The binder covers a patch of strands, loops and short helical stretches on a peptidyl-prolyl cis-trans isomerase from Fibrobacter, where aromatic and aliphatic side chains lie among charged ones. All structures and changes in binding described here come from computation, not experiment.

Target sequence: MNFSRLSCAVLPLCSVLVACGGAQKPAVEPAPAADTTAVAVPAKPDLDNPTNRYSYALGMDLGKAIANVNVPLNLDVLMGAIQDQVDSARPVLMTDTVAESALQDLLLQMQKQKEADEKVAAQKALEEQTKFFAENAKDTTVKVTPKGVQYKVLKEGTGIVPKQGDRVQVHYIGSLLNGTEFDNSVKRGEPLEFPVNAVIEGWQDLLQVMKEGMKVKAWIPSALAYGEAGVPPMIPANAMLVFEVELLKVYAEVPAIDSTAIAPAASVAPAAEQTGAAPAATETVPAKAEAKPATKK

Starting minibinder sequence: MKIKVELLRGKEGKGYFLIIYDGDESFVVPISKKSKNDEPIKVKEIDLEVDSYSEAVDKALEIIEELIKKLEE

Predicted structure:
Amino acid sequence: MNFSRLSCAVLPLCSVLVACGGAQKPAVEPAPAADTTAVAVPAKPDLDNPTNRYSYALGMDLGKAIANVNVPLNLDVLMGAIQDQVDSARPVLMTDTVAESALQDLLLQMQKQKEADEKVAAQKALEEQTKFFAENAKDTTVKVTPKGVQYKVLKEGTGIVPKQGDRVQVHYIGSLLNGTEFDNSVKRGEPLEFPVNAVIEGWQDLLQVMKEGMKVKAWIPSALAYGEAGVPPMIPANAMLVFEVELLKVYAEVPAIDSTAIAPAASVAPAAEQTGAAPAATETVPAKAEAKPATKK
Amino acid sequence: MKIKVELLRGKEGKGYFLIIYDGDESFVVPISKKSKNDEPIKVKEIDLEVDSYSEAVDKALEIIEELIKKLEE
């Protein structure tokens, strides 16, 4: 018997629920027969019977798939249709064409329910996020970046602070507020290198307040991360993110040194400016060569 | 190593997002690159042979930049 074509959204393994029809108990009339039924009528199927055992196992597989439909179903009607399909003496109440159309309607309803549930979850996530940031700001060890990333220093750094044009090397662990991890560079066994300007806005803001060698715990608002879109299925809509970030290395961009020889930062009188080329604008670039090693590589 | 990179586009056209697949594991890397025009771009999956995850990110960023340039023409 071929059930694999029965459903687009429902299990193809509806091979048979015959077991419940096969075991005929001698009908002993309980009321007049007194103690009923000299033949015990089982309250539950006898699963030592091989037919009952694998029939029940198939029913479990089907039931798991039905549970995922997440739209109200009439199980009595569903079971009746299975019986109608497997028993050639029973009329089938629906043509294949009508059944296909009804299953397409079911898929549409499942999608509508999914979208409704996602909308409710997205609004709830935004409300929980607002509450979290308000409470977290009460911790005096929590600092705030200019755009609103909250962070706590776990390890101080001593190096340079990256600029927008720089590359960085980091170790990080990213999770949802509930603790579900979506990335962990330490577990992957290698740090990640990337341009500062290529990361989510919250990371751009965070990295530019960190010194090389610094490690922080950071809480990033969804607006500075993935927003209403999220990153399905791992990051829901309006999810705030929790990171531990260790800034291992800053690859500062070195300015080109060419025909515009930069006078050393000599901002003083002629005796101190033996070159005679110091810009009056003061240290504009004094320095050589003060080369802005903080620039990105 | 052989990895797969999935480029994801946020709802309402807000930039690109990156998932790395390595065997049975997947990671949402904190990469996001916005387009000035913010128009929808189809999701793309790319098979890469790279020496590191950092190389994979760099190659994905190049592809994202090309896609953004086409969108802004």

The binder has 73 residues, so higher residue numbers always belong to the target. Its third strand and the following loop, residues 27 to 32, run past the target's F182, Y226, I200 and A198, while its helix lies against the stretch from R188 to A198. Each design makes replacements in the reference, the best binder so far, and is compared with it.

What does L8H/P30D do to the starting binder? It is predicted to weaken binding greatly, and the design has no reliable bound pose. In the reference, P30 rests against the target's Y172, I200 and W203 and shares a backbone hydrogen bond with I200. Aspartate would bring a charge into this water-repelling pocket, a likely cause of the loss. L8, in the first strand, only grazes V231 and P232, though its replacement may contribute.

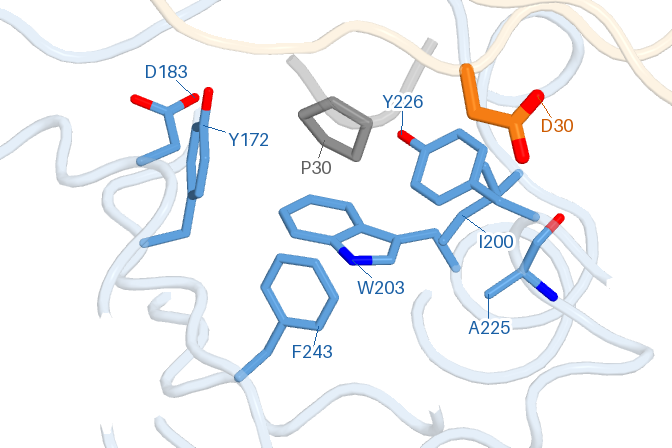
P30D on the earlier pose near the target's Y172, I200 and W203, with the old side chain gray, the new one orange and target residues blue. Each close-up shows one of several predicted models, with close polar atoms joined by dashes; a bond that most other predictions lack is treated as absent in the text.

How does V28A/P30A/I31V fare? The modelled interface deteriorates sharply, leaving no dependable pose. All three replacements shrink side chains in the central segment. V28 normally lies among the target's F182, Y226, V231, M234 and I235, P30 fills its pocket, and I31 touches F194, A198 and V199. Removing so much nonpolar surface probably undermines the fit, but the individual effects cannot be separated.

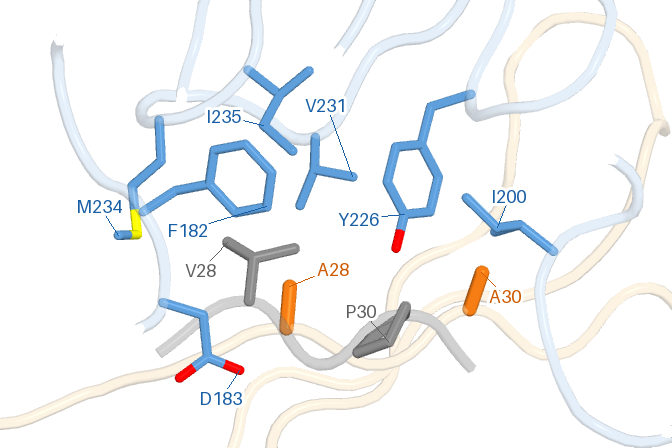
V28A and P30A on the earlier pose, with the target's F182, I200, Y226, V231, M234 and I235.

What follows from F17M/K33Y/L61I? Predicted binding is about the same, so the reference stays. In the second strand, methionine meets the target's Y226 and V231 just as F17 does. Isoleucine keeps the helix against P195 and A198, and Y33 leans on A198 where the lysine only brushed N197. Positions 17 and 61 seem to accept another hydrophobic shape.

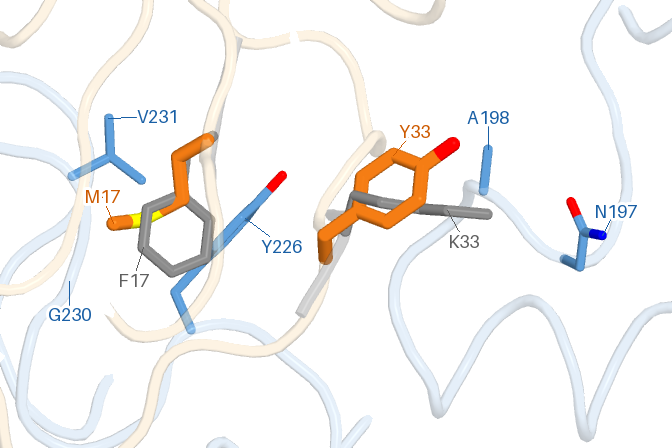
F17M and K33Y beside the target's N197, A198, Y226 and V231.

And F27V/S52Y/S54A? This is expected to be a much weaker binder, and no trustworthy pose emerges. The ring of F27 lies against the target's D183 and R188, a span that valine may be too short to cover. Alanine lacks the hydroxyl with which S54, in the helix, can hydrogen-bond to the backbone of E193. Tyrosine also adds bulk at loop position 52, near E190. Any of these could matter.

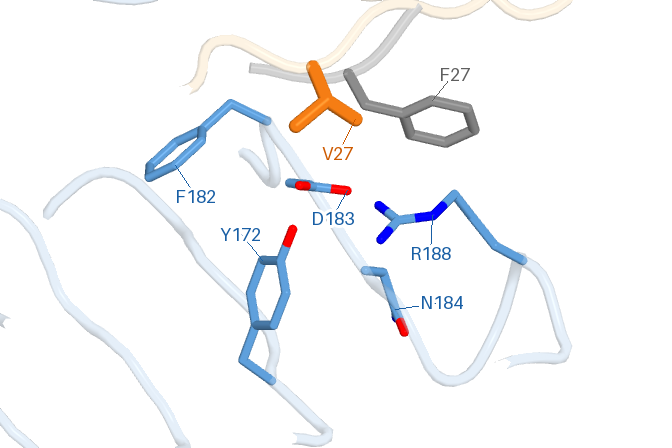
F27V on the earlier pose, near the target's F182, D183 and R188.

What is the effect of S26A/S32A/K42M? The modelled interaction gets stronger, and this design becomes the reference. In the third strand, A26 settles against the target's M234, which serine hardly reached. A32 keeps the backbone hydrogen bond to A198 and the contact with I200. Methyl groups plausibly suit these nonpolar neighbors better than hydroxyls do. Position 42 has no lasting target contact before or after, and no single replacement can take the credit.

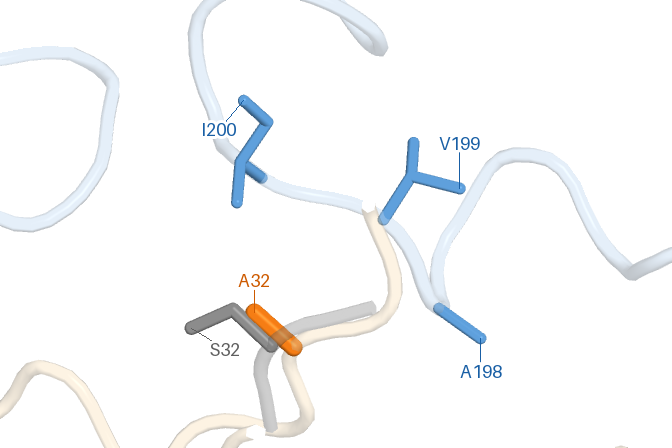
S32A beside the target's A198, V199 and I200.

Where does I31Y/Y53W/D58E lead? The modelled interface deteriorates badly, with no convincing pose. Each side chain grows at an existing contact: I31 lies on the target's F194, Y53 rests on R188 and E190, and D58 forms a salt bridge with R167. Crowding is a reasonable guess. Even glutamate, which keeps the charge, places it farther from the helix.

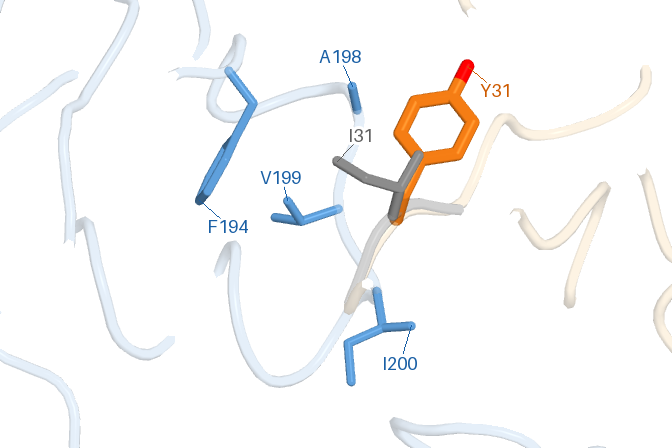
I31Y with the target's F194, A198, V199 and I200.

How does I46A/L61I compare? It is predicted to strengthen binding, and both replacements are carried forward. Position 46, in the fourth strand, stays clear of the target, and I61 touches P195 and A198 as leucine did. Elsewhere, the binder's K33 gains contact with A198 while K11 loses it with A229. These contacts do not explain the gain, and L61I also appeared in an earlier design with no net change.

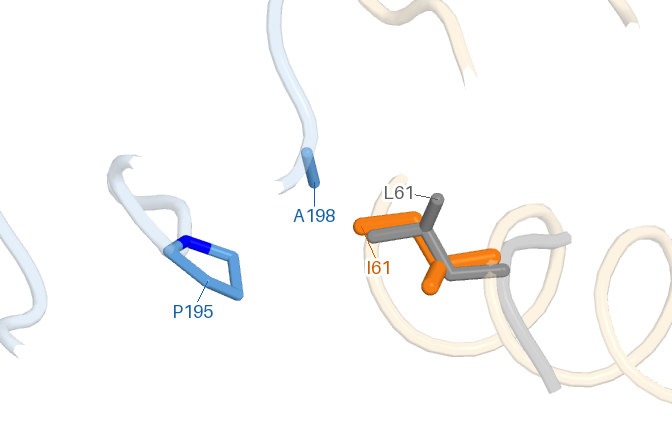
L61I against the target's P195 and A198, with the old binder overlaid on the new pose.

What happens with K11M/F27Q/S54P? The modelled interaction gets far weaker, and the binder finds no reliable position. K11 only skims the target's A229, so the other replacements are likelier causes. Glutamine removes the aromatic face that F27 presents to D183 and R188. Proline cannot donate the hydrogen bond that S54 makes to the E193 backbone, and it constrains the helix.

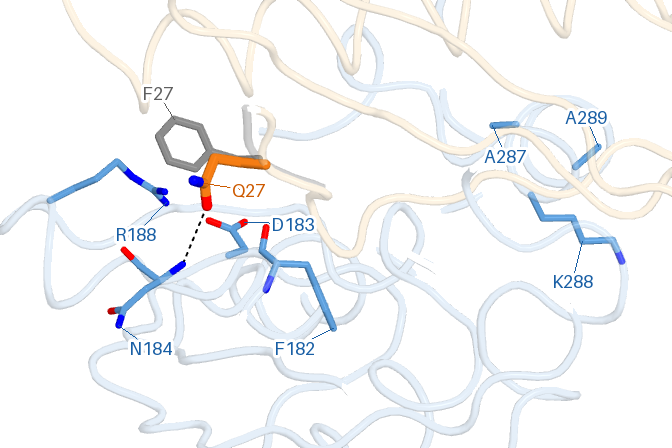
F27Q near the target's F182, D183 and R188.

What does A26Y/F27I/E55K bring? It is expected to be a far weaker binder. Y26 still touches the target's M234, I27 still meets D183 and R188, and helix position 55 makes no steady contact. However, the binder shifts: V28 loses both its backbone hydrogen bond and its packing with F182, and I19 parts from M234. The reshaped side chains at 26 and 27 may keep the third strand from seating properly.

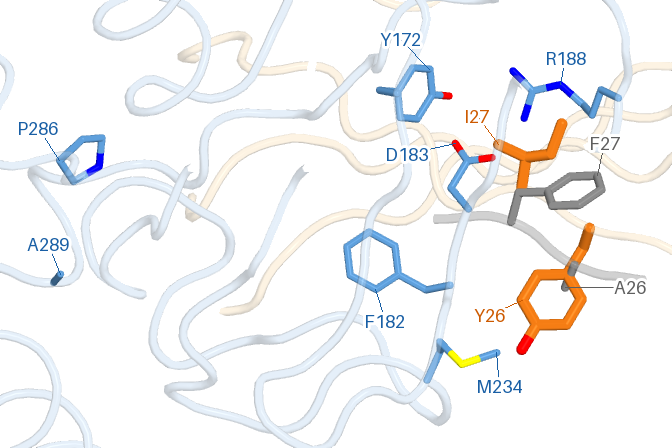
A26Y and F27I with the target's F182, D183, R188 and M234.

How does the binder respond to E12W/I20F/E25Q? The modelled interface deteriorates. Loop residue E12 sits near the target's E228, and tryptophan exchanges that like-charge pairing for a packing contact, which looks helpful locally. Yet the pose moves. Strand positions 20 and 25 have no persistent target contact in either design, so the cause is unclear.

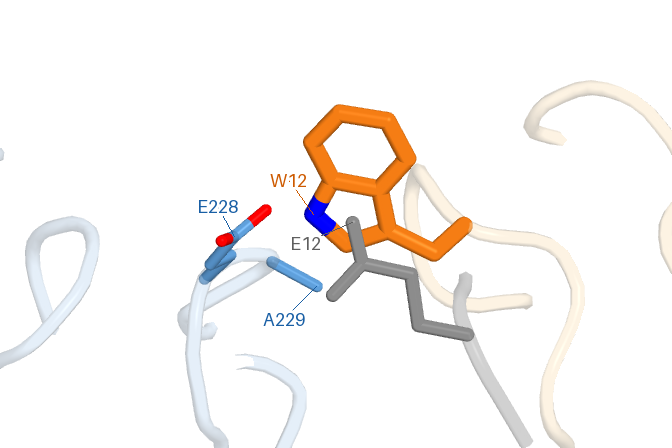
E12W near the target's E228 and A229, with the old binder overlaid on the new pose.

What comes of V29M/E45N/S54G? This design is predicted to weaken binding. M29 retains the backbone hydrogen bond to the target's Y226 and also reaches R188 and L192, while position 45 stays out of contact. G54 loses serine's hydrogen bond and packing with E193 and merely grazes E190 and L192. That loss, along with glycine's tendency to loosen helices, may outweigh anything methionine adds.

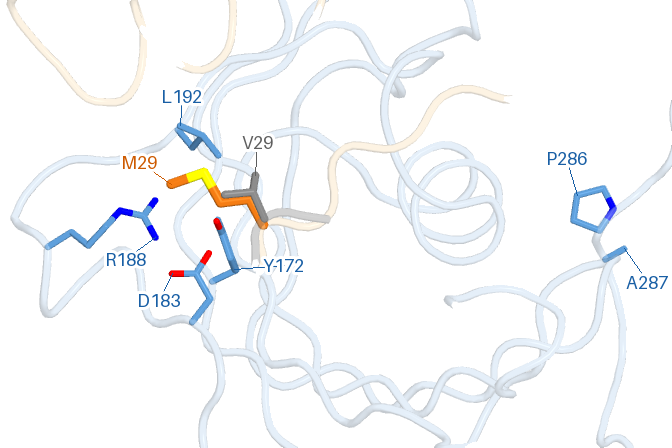
V29M among the target's Y172, D183, R188 and L192.

And L8I/G10N/I41D? The result is expected to be a stronger binder, and it takes over as the reference. N10 gives the loop a side chain that rests on the target's A229, where glycine had no steady contact. I8 remains at the fringe near V231, and loop position 41 stays off the interface. The added contact is a plausible source of the gain, though it is not tested alone.

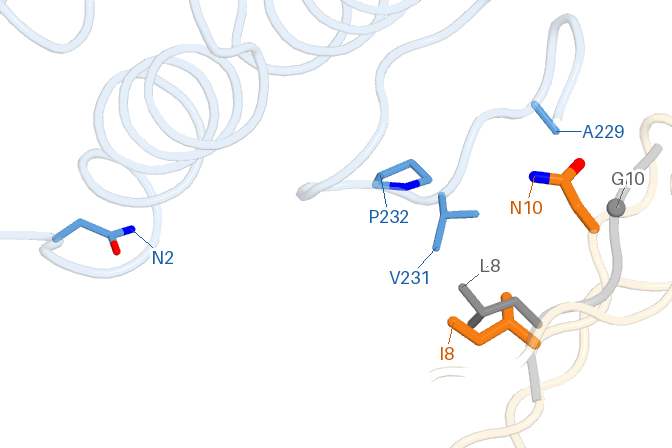
L8I and G10N beside the target's A229, V231 and P232.

What changes with I31V/K33S/D58Q? The modelled interaction gets weaker. The shorter V31 only brushes the target's F194 and A198, S33 no longer reaches A198, and Q58 turns the salt bridge with R167 into a hydrogen bond. The binder's P30 gains contact with F194, and S54 trades its packing on E193 for hydrogen bonds to E190 and P191. These adjustments apparently fail to make up for looser packing and the lost charge pair.

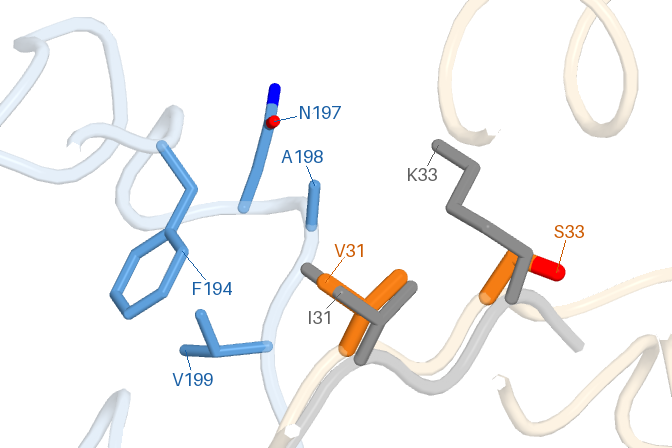
I31V and K33S near the target's F194, N197, A198 and V199.

How does F17W/F27Q/A32L turn out? It is predicted to weaken binding markedly. W17 and L32 keep their predecessors' target partners, and Q27 even adds a hydrogen bond to R188 while still touching D183. Elsewhere, N10 leaves A229 and I31 leaves F194. Extra bulk at 17 and 32 may disturb the fit, or a polar contact may be a poor substitute for the ring at 27.

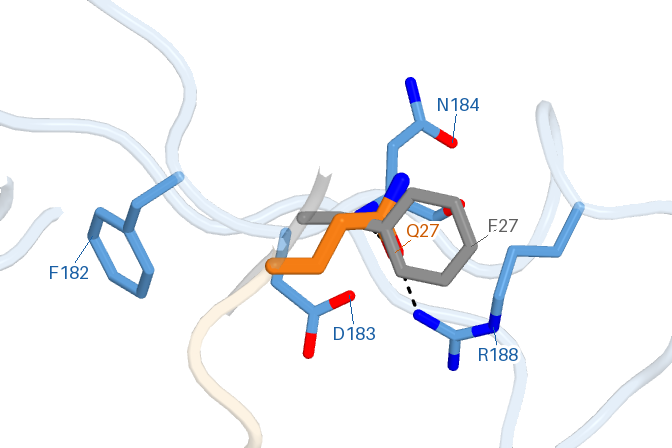
F27Q with the target's F182, D183, N184 and R188.

What about N10P/E25D/S54N? The modelled interface is essentially unchanged in quality, and the reference is retained. P10 touches the target's A229 as asparagine does, and position 25 still has no steady contact. N54 hydrogen-bonds to the backbone of both P191 and E193 and lies against L192. Unlike alanine, proline or glycine, asparagine has a side-chain hydrogen-bond donor, which may be why it is tolerated here.

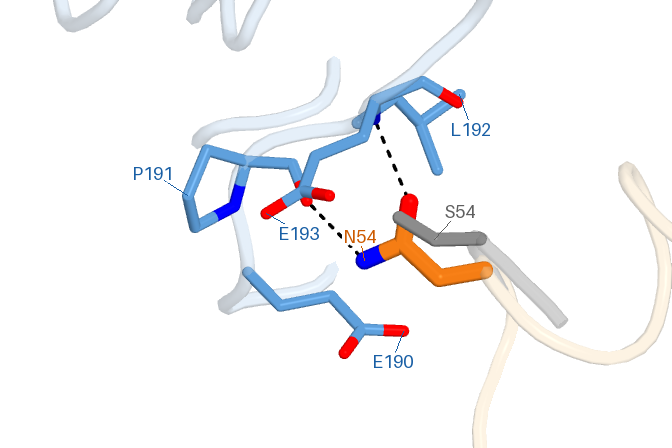
S54N beside the target's E190, P191, L192 and E193.

What is the result of E25W/A26Y/F27E? The modelled interaction gets much weaker. W25 scarcely reaches the target's R188, and Y26 lies on M234. E27 forms a salt bridge with R188 but also brings its negative charge close to D183, so repulsion may offset the attraction. As before, tyrosine at 26 arrives together with the loss of F27, and their effects cannot be told apart.

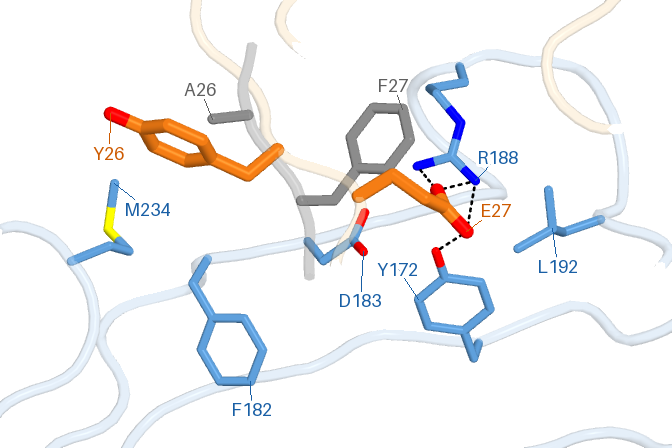
A26Y and F27E near the target's D183, R188 and M234, with the old binder overlaid on the new pose.

The best design overall carries L8I/G10N/S26A/S32A/I41D/K42M/I46A/L61I. It has a confidently modelled interface and is expected to be a much stronger binder than the starting one.

Its sequence: MKIKVELIRNKEGKGYFLIIYDGDEAFVVPIAKKSKNDEPDMVKEADLEVDSYSEAVDKAIEIIEELIKKLEE

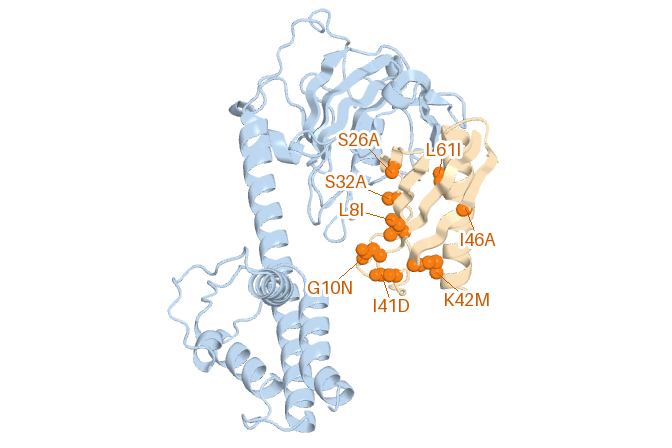
The whole final complex, with the target pale blue, the binder pale orange and side chains that differ from the start as orange spheres.

The predictions favor preserving the binder's central segment, although every lesson here comes from combined replacements. V28 fits the target's hydrophobic cluster around F182 and Y226, P30 fills the pocket of Y172, I200 and W203, and I31 reaches F194. Backbone hydrogen bonds from residues 28, 29, 30 and 32 hold this stretch in place. Phenylalanine is preferred at 27, against D183 and R188: every design that replaces it is predicted to bind far more weakly, even with a new hydrogen bond or salt bridge.

On the helix, the predictions favor Y53 against R188 and E190, a small hydrogen-bond donor such as serine or asparagine at 54, aspartate at 58 facing R167, and an aliphatic residue at 61. Around the edges they favor alanine at 26 and 32, a hydrophobic residue at 17, and a modest side chain at 10 that reaches A229. They argue against charge at 30, shrinking the central hydrophobic side chains, and adding bulk at 26, 31 or 32.